User: The target is an LTXXQ motif family protein from Victivallis, possibly just one domain of it: MKKWLLLIAFCCAGLIPAGAEEPEDVPPPPPPLKSEKERRTSFAIWRAFSSLPEKERREMVKLQRTDPEKFRKVMTEKGEALLKADRDRLIELRSMVAEYISTADSDRREELYKKIEANVRFDYFKRLEENRRHLEEMKRRARGLEAELNKREKNAEAAIKARIDAILRGDPDPEAPRPHPRRKK
The starting design is a 63-residue minibinder: SERKEYYLKRAESLSDEEIYDLAFEAPDAPGVSKEGLRNFAKESVEDGVMDSPRDFLEFILNF

Folding the sequences together gives this model.
């Protein structure tokens, strides 16, 4: 009698790995970091993808699944164009500032100041417009969630009963969180 | 593909929230803020653009 109680306590304490993960090979060392060129390409793809409206993002996710090389080509080209435009504007700004600092001609300094102001003003309002678009997307999602919550509230009693019935039948709980087992040695 | 396999294997034992953090940590993380990327990933899954956090991770690993 006491021997089987000891075995049960031993299993409960996790000293016998009943149902534990099979011992795995030592995890491989992490792969080398991507080169700077590869990281720039990945960043260009992200820049392009994040610039797309939701509908186009859905289309690009489907494209990556069916034709990953075409996805990479299209997104890289778009992203590189966006990044080049950003770089060209910055290079132009730095050039105008360098000349402004070095020139003694007051008329040229005033002309450069106006161009610098225009460059900085464009960047500021472009960023503001991007933030406003993001805000409107967040508002749309919030309204969609509210509509879904209202629908769930109206159907609450039926959903509660269905879940209880499933649990009592031994069916999988439709509301159960996804399991995420830990790897152990 | 070696990099992809490494990070997807790490993801096997992680929660949804941890997978979002892993997506930023993988060396391919875009040049946006960590919180911004994480929120974008969550919204993409909630909107159905991505099927799951793991799908989002695999998507960016294929860049």
């Amino acid at each position: 009698m006491k021997k089987w109680l000891l075995l049960i306590a031993f299993c409960c304490a996790g000293l016998i790995p009943a149902g534990a993960e099979e011992p795995e090979d030592v995890p491989p060392p992490p792969p080398p970091l991507k080169s700077e060129k590869e990281r720039r390409t990945s960043f260009a793809i992200w820049r392009a993808f994040s610039s797309l409206p939701e509908k186009e993002r859905r289309e690009m996710v489907k494209l990556q699944r069916t034709d990953p090389e075409k996805f990479r080509k299209v997104m890289t080209e778009k992203g590189e164009a966006l990044l080049k435009a950003d770089r060209d504007r910055l290079i132009e700004l730095r050039s105008m500032v360098a000349e402004y600092i070095s020139t003694a001609d007051s008329d040229r300094r005033e002309e450069l100041y106006k161009k610098i102001e225009a460059n900085v003003r464009f960047d500021y309002f472009k960023r503001l417009e991007e933030n406003r678009r993001h805000l409107e997307e967040m508002k749309r999602r919030a309204r969609g969630l509210e509509a879904e919550l209202n629908k769930r509230e109206k159907n609450a009693e039926a959903a509660i009963k269905a879940r209880i019935d499933a649990i009592l039948r031994g069916d999988p709980d439709p509301e159960a969180p996804r399991p995420h087992p830990r790897r152990k040695k | 593909s070696e990099r992809k396999e490494y990070y997807l294997k790490r993801a096997e034992s992680l929660s949804d929230e941890e997978i979002y953090d892993l997506a930023f940590e993988a060396p391919d993380a875009p040049g946006v803020s960590k919180e911004g990327l994480r929120n974008f990933a969550k919204e993409s899954v909630e909107d159905g653009v991505m099927d799951s956090p793991r799908d989002f991770l695999e998507f960016i690993l294929n860049f």
Where do they meet?

Reply: Mainly along a helical stretch of the target, where I45, W46, F49, V61 and F71 offer nonpolar surface, bordered by R57, R58, R65 and R72. The site also takes in R141 and the proline-rich loop from P28 to K34. All structures and outcomes here are computed by a structural model, so they are plausible but untested by experiment.

User: With the starting design as the reference, what does V49E do?

Reply: The binder's V49 lies in a loop, against target R57 and R58. The substitution is expected to reduce affinity, so the reference stays. E49 forms a salt bridge with R58 and a backbone hydrogen bond to R65, but leaves R57. The pose shifts, and binder R3, D28 and P30 lose contacts. The new charge pair probably cannot make up for the valine's fit.

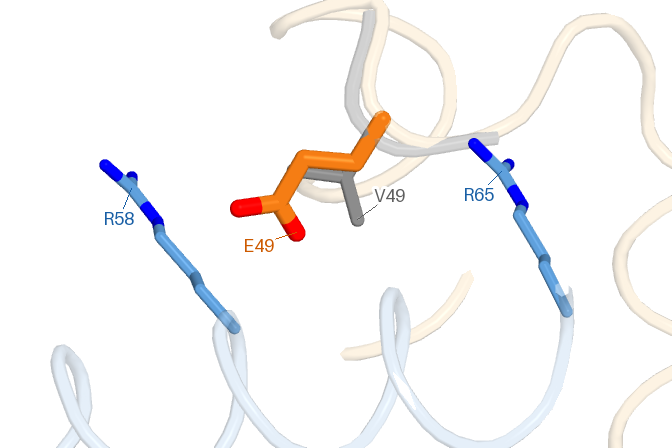
V49E with the old binder laid onto the new pose, showing the old side chain in gray, the new one in orange, and target R58 and R65 in blue. The close-ups each come from a single predicted structure, whose polar contacts are dashed; some don't hold up in repeat predictions, and the text doesn't count them.

User: What about E12K/A23L/M50L?

Reply: Binder E12 and A23, in the first and second helices, have no lasting contact with the target, while M50, in a loop, rests on target V61. This mutant is more likely to bind, by the model, and becomes the reference. L50 still meets V61, and K12 and L23 make no lasting contact either. In the shifted pose, the binder gains backbone hydrogen bonds to target K34 and S42, but loses D28's salt bridge to K34 and P30's packing on W46. The contacts offer no clear explanation, and no single substitution can take the credit.

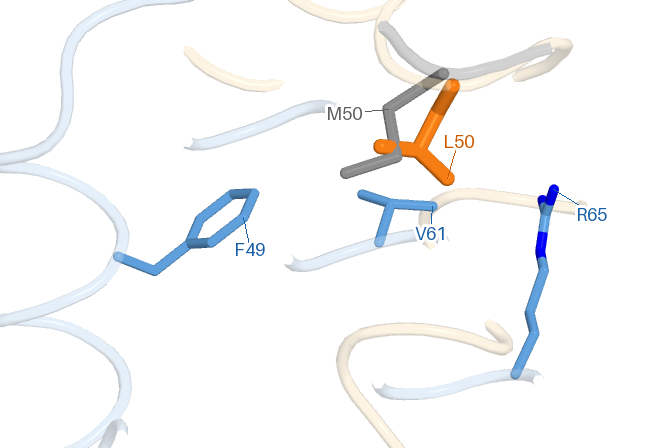
M50L beside target F49, V61 and R65.

User: And P30I?

Reply: The binder's P30 sits in a loop and only grazes target F43 and W46. Predicted affinity is about the same, so the reference is kept. I30 just brushes F43, and binder F56 loses its contact with W46. Neither side chain appears to contribute much here.

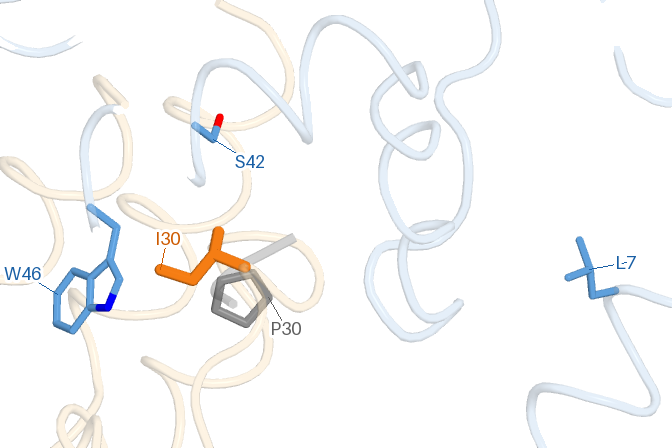
P30I with target L7, S42 and W46.

User: How does A29D/V49E/F63L fare?

Reply: All three are binder loop positions. A29 skims target R39, and V49 lies against R57 and R58. The C-terminal F63 nestles among target S42, I45, W46 and F71, with backbone hydrogen bonds to S42 and R72. The mutant is expected to reduce affinity sharply and is dropped. The model cannot place it reliably, so there are no new contacts to read. V49E is already unfavorable alone, but the three effects cannot be separated.

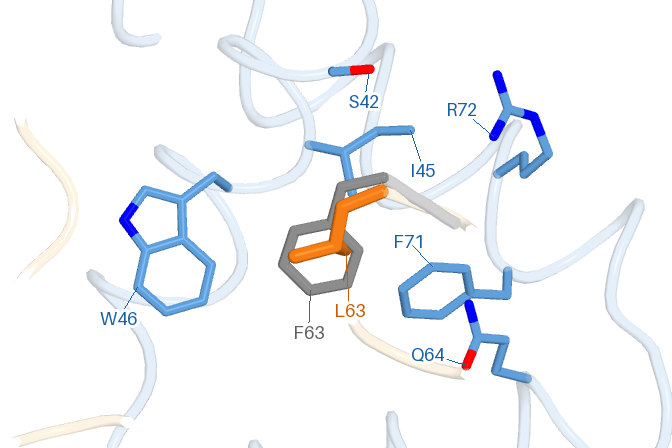
F63L among target S42, I45, W46, Q64, F71 and R72.

User: What happens with F63E?

Reply: This replaces the binder's ring between target I45, W46 and F71. By the model, the mutant is far less likely to bind, and the reference holds. No dependable pose emerges. Glutamate probably pays heavily to shed water in such a nonpolar pocket, even with R72 nearby, and it cannot reproduce the ring's packing.

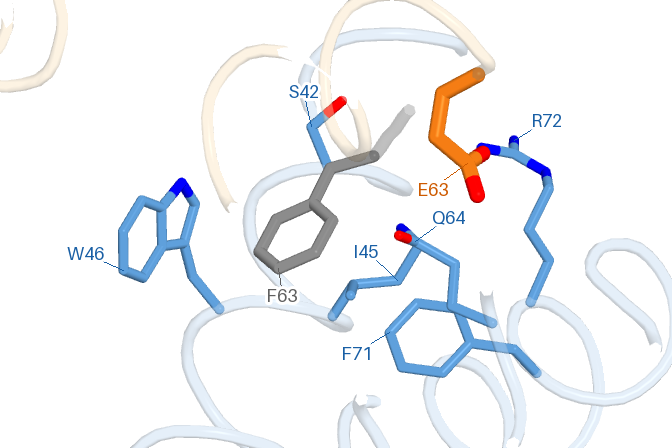
F63E laid onto the reference pose, with target S42, I45, W46, Q64, F71 and R72.

User: And F63G?

Reply: Here the side chain touching target S42, I45, W46 and F71 is removed altogether. A large drop in affinity is expected, so this is set aside too. The binder's placement is again uncertain. Glycine adds no charge, which suggests that losing the ring is damaging in itself.

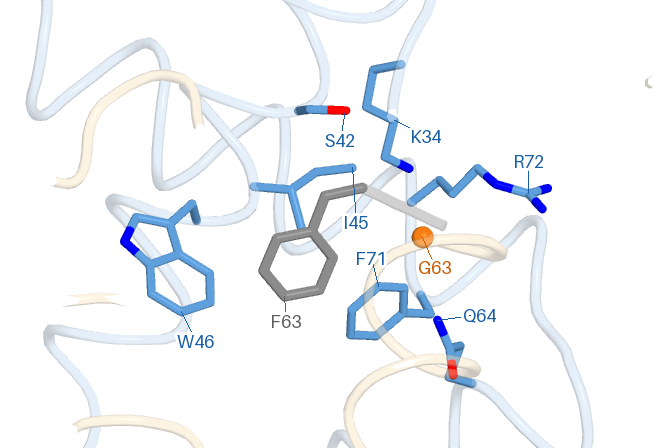
F63G with target K34, S42, I45, W46, Q64, F71 and R72.

User: What does D51E do?

Reply: In the reference, the binder's loop residue D51 makes only glancing contact with target R182. The substitution is expected to leave affinity essentially unchanged and is not carried forward. The pose shifts, and the longer E51 forms a salt bridge with target R65. Such a pair may gain little, because water already solvates both charges well.

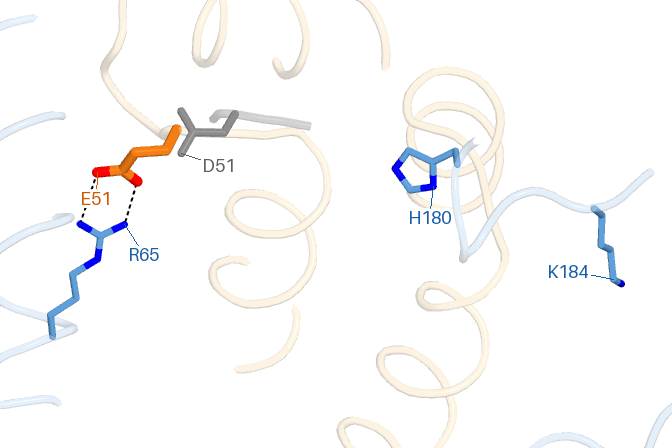
D51E with target R65, H180 and K184.

User: How about R3Y?

Reply: R3, in the binder's first helix, lies against target P31 and K34 and hydrogen-bonds to the backbone of P32. The mutant is about as likely to bind, by the model, and the reference stays. Y3 keeps only K34, and binder P27 and F63 each lose a backbone hydrogen bond. Meanwhile, binder E2 and Y6 settle against target P32, and Y6 bonds to the backbone of P29. The gains and losses seem to cancel.

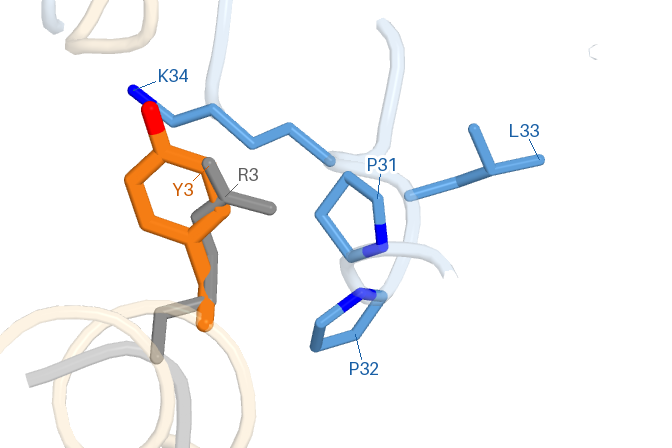
R3Y beside target P31, P32, L33 and K34.

User: What about F40H/F56L/F63L?

Reply: Binder F40, in the third helix, contacts target W46, F49, S50 and R57. F56, in the fourth, leans on W46, and F63 fills the pocket beside it. Together these substitutions are expected to reduce affinity greatly, and none is kept. The model finds no convincing arrangement for the complex. Smaller or more polar side chains probably weaken the nonpolar cover around W46, though the share of each is unknown.

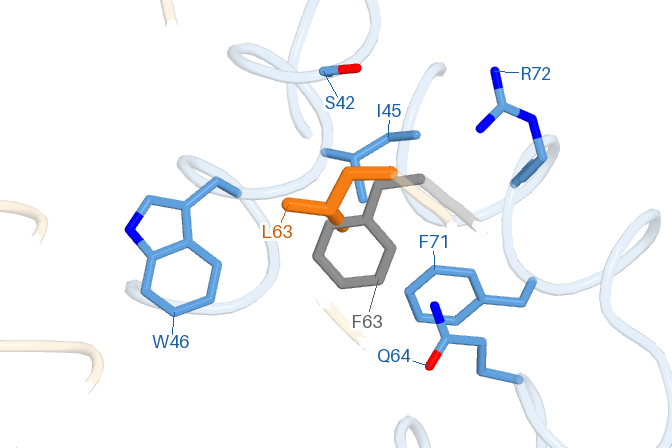
F63L with target S42, I45, W46, Q64, F71 and R72.

User: And Y6L/V45I/V49F?

Reply: The binder's Y6, in the first helix, lies along target P28, P30 and P31. V45, in the third helix, has no persistent target contact, and V49 meets R57 and R58. The model makes this mutant much less likely to bind, so the reference stands. Its pose is unresolved. Aromatic rings stack well on prolines, so losing Y6 may matter, and a phenylalanine may fit position 49 poorly. Neither substitution is tested alone.

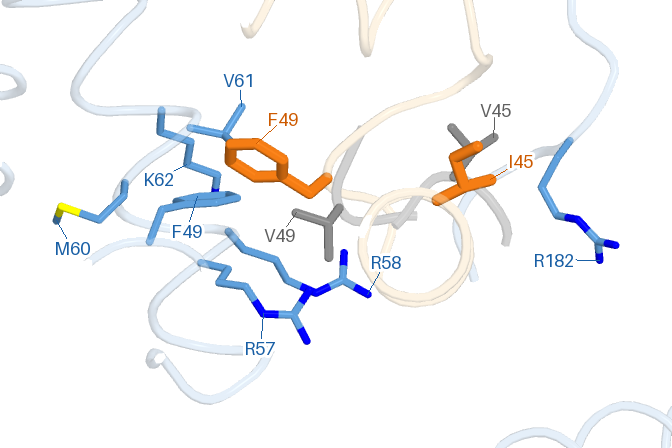
V49F and V45I laid onto the reference pose, with target F49, R57, R58, M60, V61, K62 and R182.

User: What does F59Y do?

Reply: F59, in the binder's fourth helix, sits among target F49, V61, Q64 and F71, with a backbone hydrogen bond to Q64. The substitution is expected to reduce affinity severely and is rejected. No trustworthy pose is found. Tyrosine adds only a hydroxyl, so the pocket probably lacks either the room or a hydrogen-bonding partner for a polar tip.

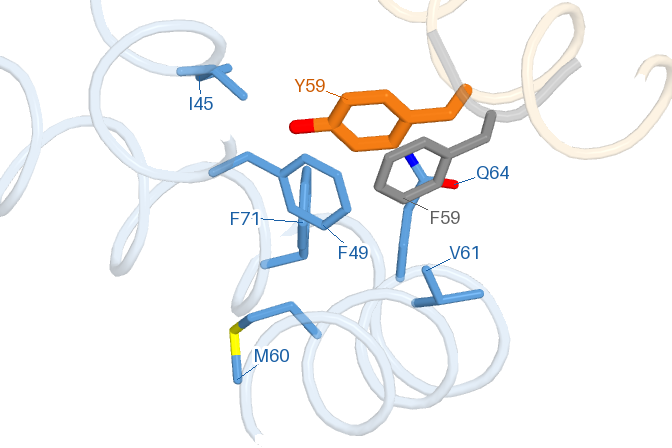
F59Y laid onto the reference pose, with target I45, F49, M60, V61, Q64 and F71.

User: How does D47Y/V49A/F59K fare?

Reply: Binder D47, in the third helix, forms a salt bridge with target R141 and a backbone hydrogen bond to R58, while lying against the like-charged E54. V49 rests on R57 and R58, and F59 occupies the pocket by target F49 and F71. Binding is far less likely, by the model, and the reference is unchanged. The mutant cannot be positioned with confidence. Lysine in that nonpolar pocket is a plausible cause, but the smaller residue at 49 and the removal of D47's charge could also contribute.

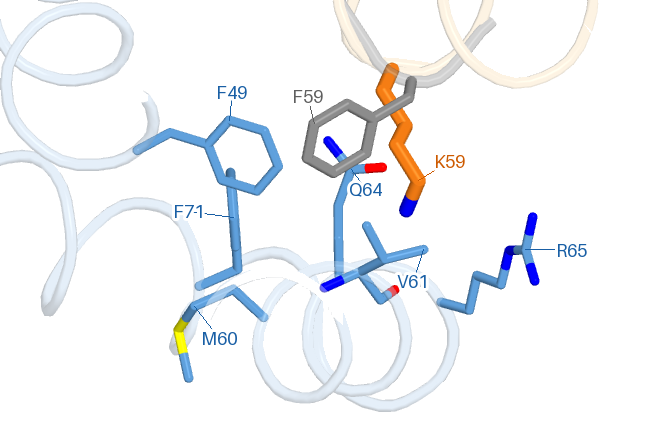
F59K laid onto the reference pose, with target F49, M60, V61, Q64, R65 and F71.

User: What about D55E?

Reply: D55, in the binder's fourth helix, hardly reaches target R65. This substitution is expected to reduce affinity and is not kept. E55 forms a salt bridge with R65, and binder P30 gains contact with target F43, while binder R3 loses its hydrogen bond to P32. These changes do not clearly account for the decline.

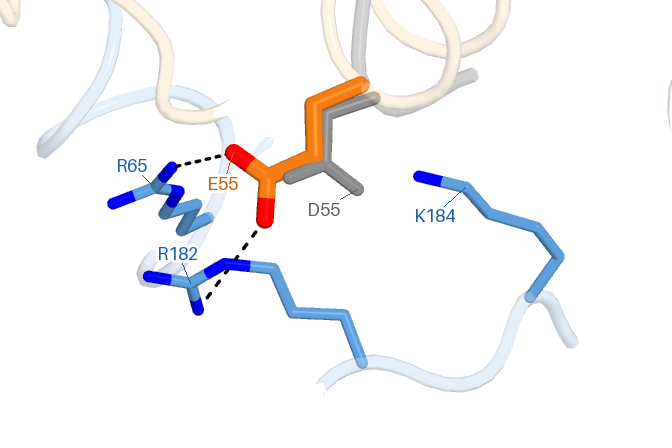
D55E with target R65, R182 and K184.

User: And F63A?

Reply: This trims the binder's ring against target S42, I45, W46 and F71 to a methyl group. The mutant is much less likely to bind, by the model, so F63 stays. In a shifted pose, A63 only brushes S42, I45, Q64 and R72, and no longer reaches W46 or F71. Binder D55 gains a salt bridge to R65, but that apparently cannot compensate for the vacated pocket.

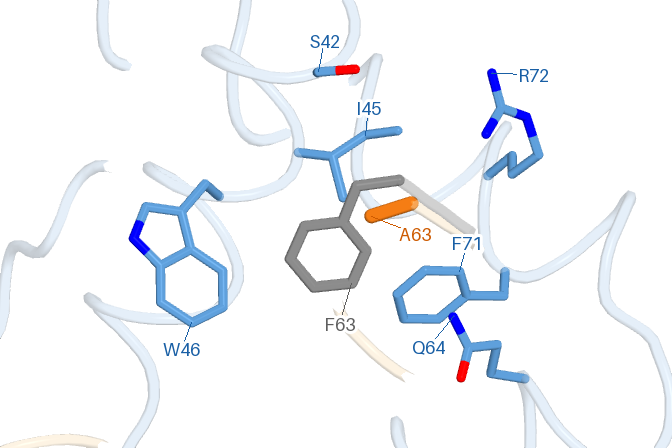
F63A with target S42, I45, W46, Q64, F71 and R72.

User: What does P27L do?

Reply: P27, in the binder's second helix, makes a backbone hydrogen bond to target K34. The substitution is expected to enhance affinity, and this mutant becomes the reference. L27 keeps that bond and also packs against target W46. As the pose shifts, binder R3 moves from target P31 to P32, near the like-charged K34. Binder Y6 bonds to the backbone of target P29, and F63 loses its bond to S42. The likely benefit is that leucine reaches farther than proline and covers more of the tryptophan.

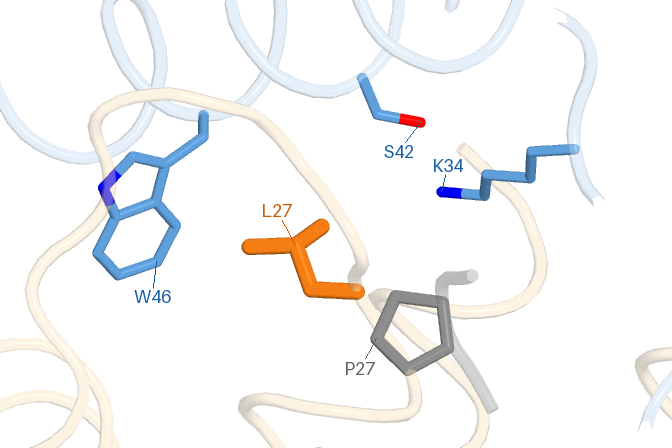
P27L with target K34, S42 and W46.

User: Which design is best overall?

Reply: The one carrying E12K/A23L/P27L/M50L, which has a confidently modelled interface and is predicted to be far more likely to bind than the starting design: SERKEYYLKRAKSLSDEEIYDLLFEALDAPGVSKEGLRNFAKESVEDGVLDSPRDFLEFILNF

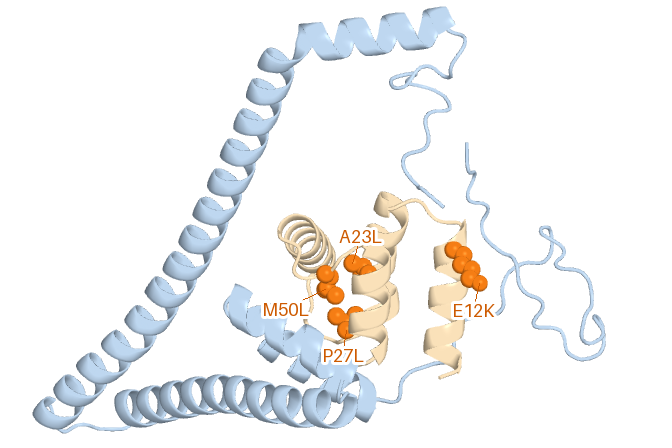
The whole final complex, with the target in pale blue, the binder in pale orange, and side chains that differ from the start as orange spheres.

User: So what does this target want from a binder?

Reply: The predictions favor broad nonpolar coverage of target W46, F49 and F71. The clearest requirements are phenylalanines at binder position 63, between I45, W46 and F71, and at 59, among F49, V61, Q64 and F71. Leucine at 27 joins binder V32, L37 and F40 around W46. Valine suits 49, against R57 and R58, and leucine is accommodated at 50, against V61. The rings of binder F40 and Y6, the latter on the target's prolines, look worth keeping, though they are only changed in combinations.

Binder positions 3, 30 and 51 tolerate the substitutions tried. The predictions argue against shrinking or charging F63, and against adding even a hydroxyl to F59. They also give no reason to chase salt bridges with the bordering arginines: glutamate forms one at binder position 49, 51 or 55, yet none of these improves predicted affinity.